Engineer: The target is an X8 domain-containing protein from Artemisia annua, possibly just one domain of it: MIIEQDKRWCVSRSQTPASKLQQVLDNVCARLDCKEILPGGSCYAPNNYINHGSYAIDLDYRVNNVCDASYATITNKDPSFETCVYP

The starting binder is a nanobody, numbered sequentially rather than by an antibody scheme: QVQLQESGGGLVQAGGSLRLSCAASGQTLSRYYTGWFRQAPGKEREFVALIYASGTNTYYADSVQGRFTISRDNAETTVYLQMNSLKPEDTAVYYCAALRWVTDSGGALKIYWGQGTQVTVSS

The predicted pose of the binder on its target:
């Protein structure tokens, strides 16, 4: 069966404050596998809250279909870059 | 600020076992990833193992998977690395590390390092 897929991601809004992204990271990474944003992971660099926070948001979106519009937004543009592949 | 002290390093024959300990002082390791990195002479420090939360989220480098086991005590003050089937290429200084996202540096993952303990595996 061939299914045309219009894949979407959930990523941080540009204005989301670092304190909110820390809360997201703490919550998501306590429940889900965040190895890719830890040292040695393909999404670790750059080491900043926008990169790591957006990855964690998208991970929760992929696993649990959660995308909270108060700090995140849905995109159909693949946010992956270099070695970092968003789920 | 968490402070980390490693112990348990030493000389061991290939195929042998060794257990490293890392004691936290000043505070518990709750809300930290904690674990081990290692650095051989002339090489960059590399990830070995990390543990988080109630000890169910564990991560290992491919080179040690199946041979090393990371654990943490119930009080969250000590992290252990059980190293089995040791090989000469495991020879390195092993550093305990604690990792946490912090907001005071623009929201980055910060790493707190121990002083290191030498592990030497003879052939």

Where does it sit?

Analyst: Every structure and change in binding here is computed, not measured. The site spans target helices bearing Gln22, Leu25, Cys29 and His52, and loops bearing Leu38, Pro39, Tyr44 and Asn47. The binder's Tyr33, Leu50 and Tyr59 gather around target Leu38. In CDR3, Trp101 lies against the helices and Leu109 against the loops. Each mutant is compared with the baseline, the best design so far.

Engineer: Is Leu50Lys+Ala53Tyr, both in CDR2, favourable for binding?

Analyst: No, it is predicted to be very unfavourable. Lys50 still touches target Leu38, while Tyr53 only grazes target Asp26 and Ala30. The binder's Tyr59 loses target Lys35 and Leu38. Putting a charge against a hydrophobic leucine may be costly, though the edits aren't separated.

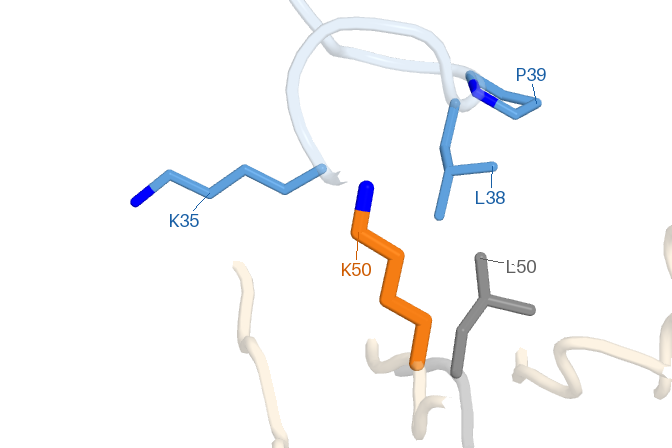
Leu50Lys near target Lys35, Leu38 and Pro39, with the old side chain gray, the new one orange and target residues blue. In every panel, a dashed line is a polar contact in that particular model; the text goes by what most predictions agree on, which may be fewer bonds.

Engineer: Will Tyr59Ala+Val102Tyr+Leu109Ser let the binder engage more strongly?

Analyst: No, far less strongly, by prediction, and no reliable pose emerges. In the baseline, Tyr59 covers target Lys35 and Leu38, and Leu109 covers target Leu38, Pro39 and Tyr44; Val102 hardly participates. Shrinking both larger side chains probably removes important hydrophobic packing.

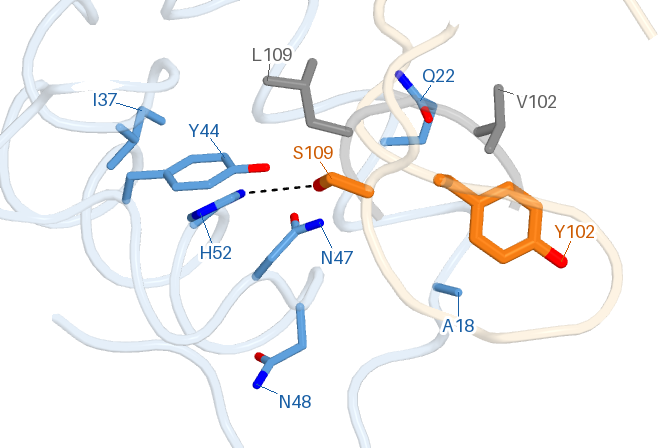
Leu109Ser and Val102Tyr, with target Gln22, Tyr44 and Asn47.

Engineer: Is Asn57Arg+Gly107Asp a gain, a loss or neutral?

Analyst: A predicted gain, and it becomes the baseline. In CDR2, Asn57 hydrogen-bonds to the target backbone at Cys29; Arg57 bonds to it at Arg31 and lies against target Asp33, where a positive charge plausibly suits. In CDR3, Asp107 adds packing on target Asn47, and neighbouring Ala108 gains a backbone hydrogen bond to that residue. Either edit could be responsible.

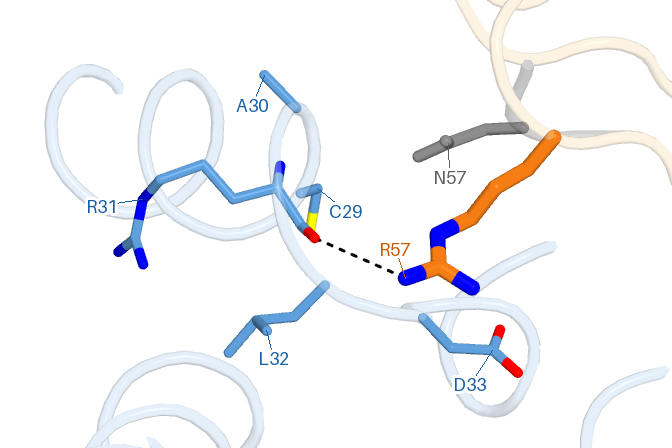
Asn57Arg, with target Cys29, Arg31 and Asp33.

Engineer: Suppose Ser54Val+Tyr59Asp+Trp101Thr were present. Would the binder be poorer?

Analyst: Yes, it is expected to be much poorer, with no dependable pose. Ser54 has no lasting contact, but Trp101 spreads over target Leu25, Cys29, Ile37 and Leu38. Small, polar replacements for that ring and Tyr59 likely leave nonpolar surface uncovered.

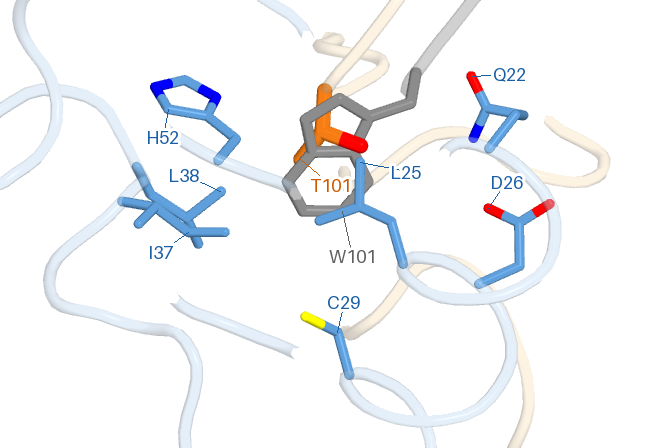
Trp101Thr, with target Leu25, Cys29, Ile37 and Leu38.

Engineer: Would Tyr33Val+Leu109Thr+Ile111Val be a favourable change?

Analyst: No, the prediction is strongly unfavourable, and the binder's placement is uncertain. Tyr33, in CDR1, rests on target Leu38 and hydrogen-bonds to the Cys29 backbone, which valine's side chain cannot do. Threonine may also fall short of Leu109's reach to target Pro39 and Tyr44. Ile111 only brushes those residues.

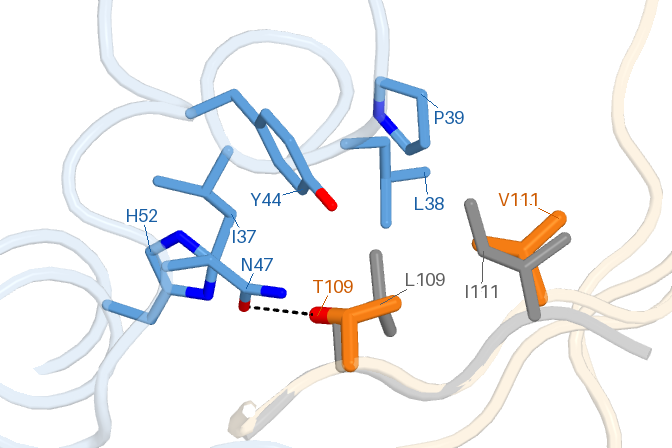
Leu109Thr and Ile111Val, with target Pro39, Tyr44 and Asn47.

Engineer: Does Arg57Gln+Leu99Phe make it engage more strongly?

Analyst: No, about as strongly in the model, so the baseline stays. Gln57 gives up arginine's contacts with target Arg31 and Asp33. In CDR3, Phe99 keeps leucine's contact with target Pro39 and adds Leu38, although the binder's Tyr59 loses Leu38. Gains and losses may cancel.

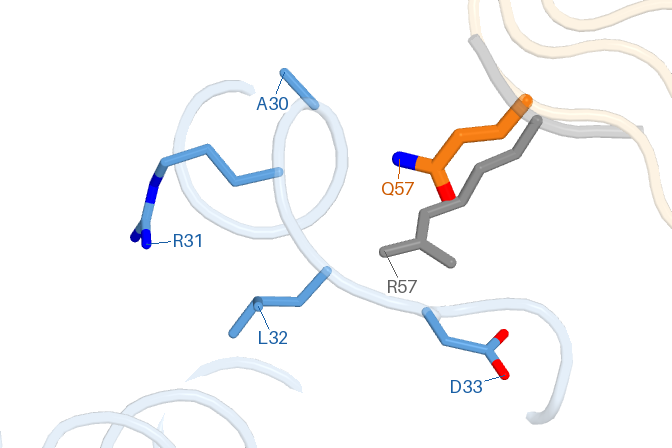
Arg57Gln, with target Ala30, Arg31, Leu32 and Asp33.

Engineer: How would you label Tyr33Val+Thr103Ile+Leu109Asn?

Analyst: A large predicted loss, without a trustworthy pose. Thr103 normally sits against target Ala18, Gln22 and Tyr49, and isoleucine's effect there is unknown. Again Tyr33 loses its ring while Leu109 turns polar, so weaker packing on the target's Leu38 and Pro39 loop is a reasonable guess.

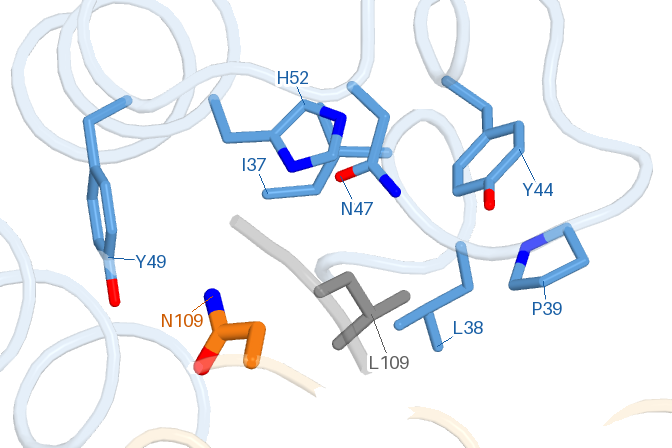
Leu109Asn laid onto the baseline's pose, with target Leu38, Pro39 and Tyr44.

Engineer: With Thr58Ser+Arg100Lys+Thr103Ser, would it be a poorer binder?

Analyst: No, a better one by prediction, and all these edits carry forward. Ser58 and Lys100 make no lasting contact. Ser103 keeps target Gln22 and trades Ala18 and Tyr49 for Ser19. The binder's Ser105 and Asp107 gain backbone hydrogen bonds to target Tyr49, while Trp101 loses its bonds to target Gln22 and His52. The smaller serine may let CDR3 settle differently, but it isn't isolated.

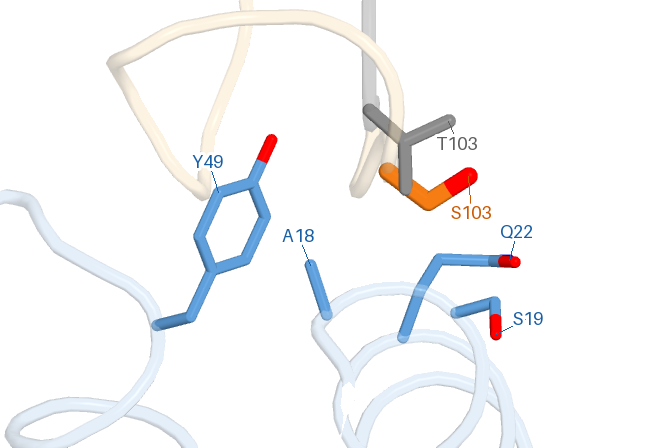
Thr103Ser, with target Ala18, Ser19, Gln22 and Tyr49.

Engineer: Is Val102Tyr+Ser103Thr+Asp107Tyr, all in CDR3, favourable?

Analyst: No, it is modelled as unfavourable. Thr103 returns to target Ala18 and Tyr49, and Tyr107 still touches target Asn47. Tyr102 gains a backbone hydrogen bond to target Tyr49, but positions 105 and 107 lose theirs. That fits a preference for serine at 103, without proving it.

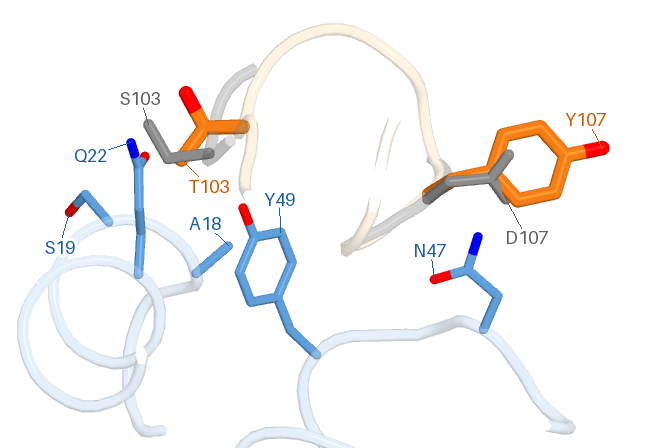
Ser103Thr and Asp107Tyr, with target Gln22, Asn47 and Tyr49.

Engineer: Will Trp101Asn+Asp104Ile+Ala108Thr strengthen engagement?

Analyst: No, the computed binding is far weaker, and no convincing pose appears. Asparagine is unlikely to replace Trp101's broad nonpolar contact. Ala108 fits against target Asn48, Tyr49 and His52, where a branched threonine could crowd. Asp104 only skims the target.

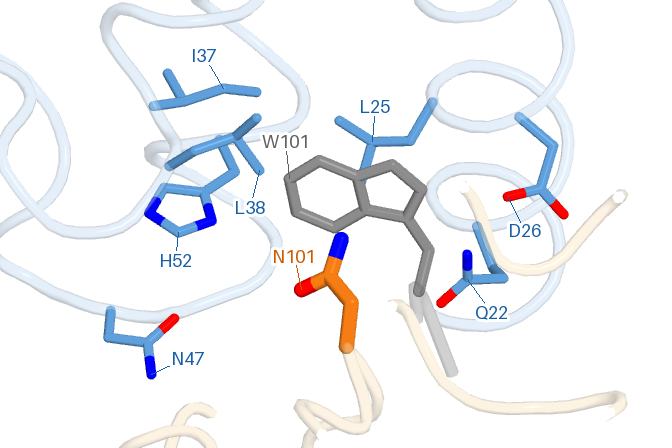
Trp101Asn, with target Leu25, Ile37, Leu38 and His52.

Engineer: Gain, loss or neutral for Ala53Pro+Trp101Phe+Gly106Pro?

Analyst: A gain in the predictions, making this the baseline. Phe101 keeps only target Leu25 and Cys29 from tryptophan's wider footprint. Pro53 has no stable contact, and Pro106, like glycine, just grazes target Asn47 and Tyr49. The contacts don't explain the improvement; the prolines might stiffen CDR2 and CDR3 in useful shapes.

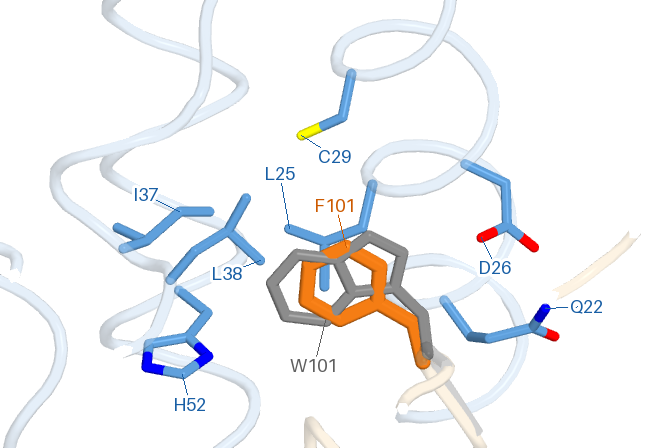
Trp101Phe, with target Leu25, Cys29, Ile37 and His52.

Engineer: Suppose it carried Arg57Ile+Asp104Tyr. Would it be poorer?

Analyst: Yes, poorer in the model. Ile57 loses arginine's contact with target Asp33, and the binder's Tyr52 loses its hydrogen bond to that aspartate. Tyr104 stays as peripheral as Asp104. A nonpolar side chain probably suits this acidic spot less well.

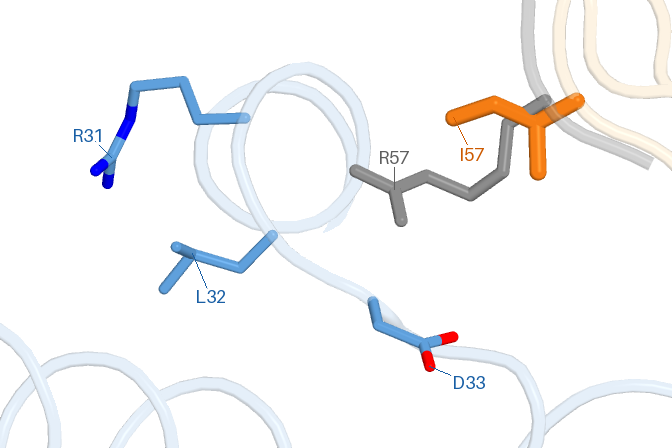
Arg57Ile, with target Arg31, Leu32 and Asp33.

Engineer: Is Thr34Ser+Phe101Trp favourable?

Analyst: It is predicted to be neutral, so the baseline stands. Binder position 34, in CDR1, stays off the target. Trp101 regains target Asp26, Ile37, Leu38 and His52 without evident benefit, suggesting that covering Leu25 and Cys29 is enough.

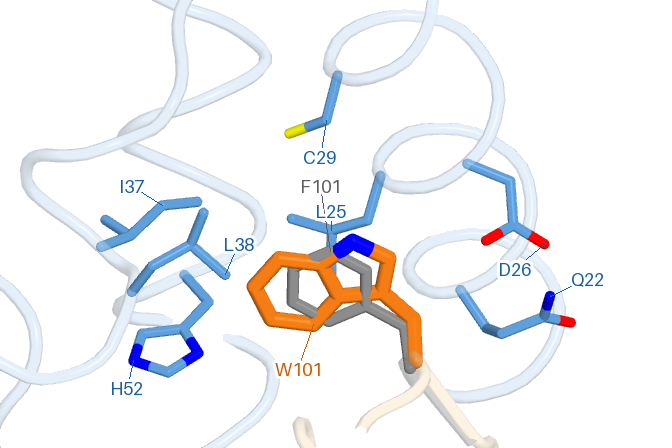
Phe101Trp, with target Leu25, Asp26, Cys29 and His52.

Engineer: Will Tyr59Phe+Phe101Tyr+Ser105Thr let it engage more strongly?

Analyst: No, less strongly, as computed. Phe59 keeps its packing but lacks the hydroxyl that bonds to the target's Pro39 backbone. Tyr101 hydrogen-bonds to target His52 and Gln22 but leaves Cys29. Thr105 loses serine's backbone bond to target Tyr49. Any of those losses might outweigh the new bonds.

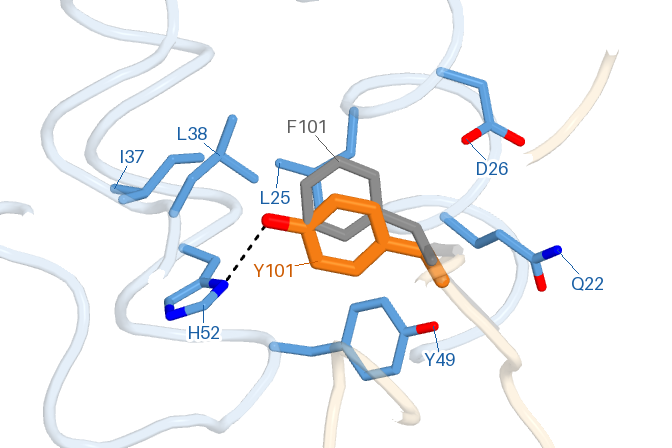
Phe101Tyr, with target Gln22, Leu25, Tyr49 and His52.

Engineer: What label goes on Tyr33Gly+Arg57Gly+Asp107Glu?

Analyst: A large predicted loss, with a shifted pose. The glycines give up target Leu38 and Asp33, respectively, and Glu107 scarcely reaches target Asn47. The binder's Leu50 also leaves Leu38, while its framework Phe37 and Phe47 move onto it. The removed side chains probably help hold the binder in position.

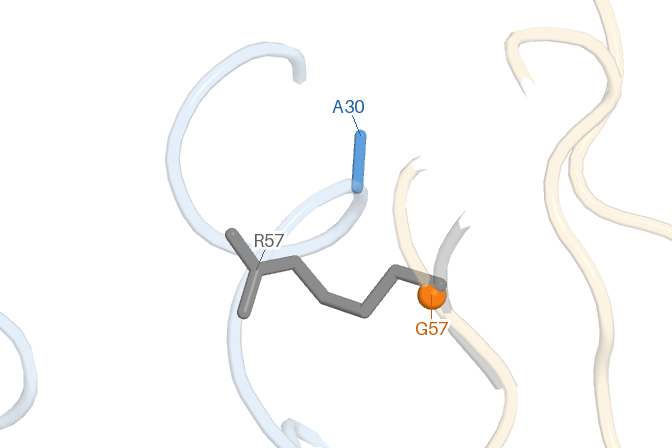
Arg57Gly near target Ala30, with the old binder laid onto the new pose.

Engineer: Would Thr56Asn+Phe101Trp make it a poorer binder?

Analyst: No, it is expected to be about as good, and the baseline is kept. Position 56, in CDR2, has no regular contact either way. Trp101 again widens the footprint to no advantage. The rings look interchangeable, which hints that the earlier gain came from one or both prolines.

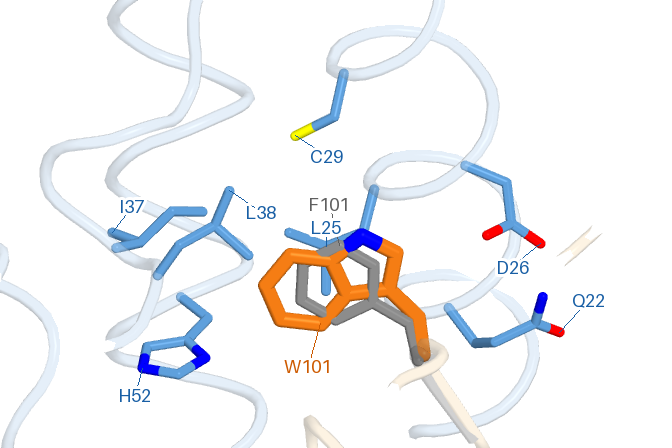
Phe101Trp, with target Leu25, Cys29, Ile37 and Leu38.

Engineer: Is Leu99Ile+Asp107Glu+Leu109Ile favourable for binding?

Analyst: No, it is markedly unfavourable by prediction. Ile99 keeps target Pro39 and Glu107 keeps target Asn47, but Ile109 trades Pro39 for target His52. The binder's Phe47 also loses Pro39, and its Tyr52 and Tyr59 lose Leu38. Despite new hydrogen bonds elsewhere, isoleucine's different branching may disturb the fit around that loop. Glu107 could contribute too.

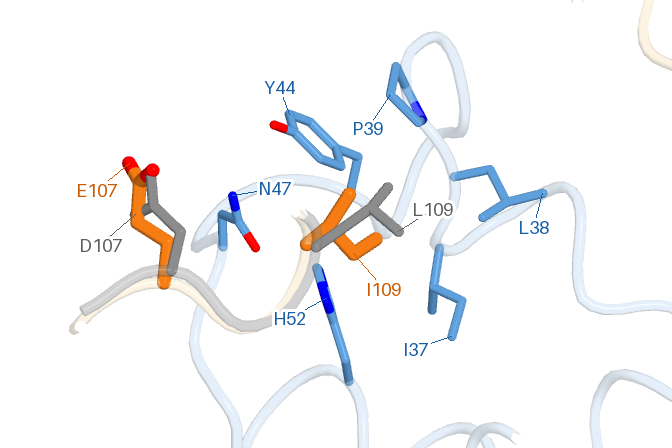
Leu109Ile and Asp107Glu, with target Leu38, Pro39, Asn47 and His52.

Engineer: Does Arg57Trp+Ser105Gln+Pro106Gly give stronger engagement?

Analyst: No, weaker in the model. Trp57 spreads over target Arg31, Leu32 and Asp33 but carries no positive charge. Gln105 loses the backbone bond to target Tyr49, and Gly106, still marginal in contact, may loosen CDR3. Their shares can't be separated.

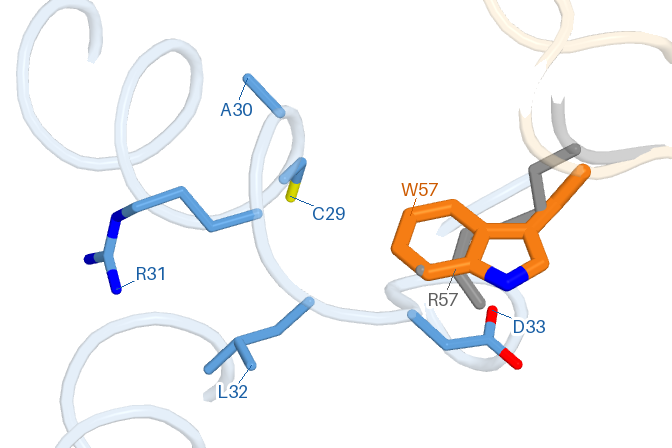
Arg57Trp, with target Arg31, Leu32 and Asp33.

Engineer: Which design is best overall?

Analyst: The one carrying Ala53Pro+Asn57Arg+Thr58Ser+Arg100Lys+Trp101Phe+Thr103Ser+Gly106Pro+Gly107Asp. It is predicted to bind far better than the start, with a confidently modelled interface: QVQLQESGGGLVQAGGSLRLSCAASGQTLSRYYTGWFRQAPGKEREFVALIYPSGTRSYYADSVQGRFTISRDNAETTVYLQMNSLKPEDTAVYYCAALKFVSDSPDALKIYWGQGTQVTVSS

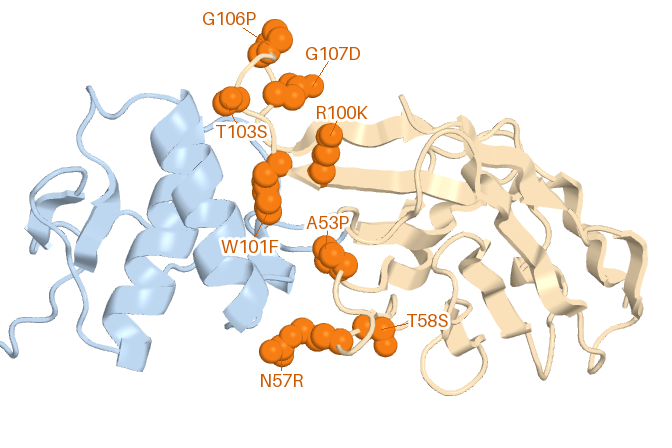
The whole final complex, with the target pale blue, the binder pale orange and side chains that differ from the start as orange spheres.

Engineer: What does this target want from a binder?

Analyst: The predictions favour close hydrophobic packing around target Leu38 and Pro39, supplied by the binder's Tyr33, Phe37, Phe47, Leu50, Tyr52, Tyr59, Leu99 and Leu109. Tyr52 and Tyr59 also provide hydrogen bonds. Position 101 does best with phenylalanine or tryptophan over target Leu25 and Cys29. Arg57 suits target Asp33, though glutamine holds level when paired with Phe99.

Along CDR3, they favour small residues at 103, 105 and 108 and aspartate at 107, with the backbone bonding to target Asn47 and Tyr49. Prolines at 53 and 106 may help through loop shape.

Since the edits come in groups, the cautions are inferences. The predictions argue against a charge at 50, shrinking the rings at 33, 59 or 101, replacing Leu109 even with isoleucine, and swapping Arg57 for a nonpolar residue or glycine.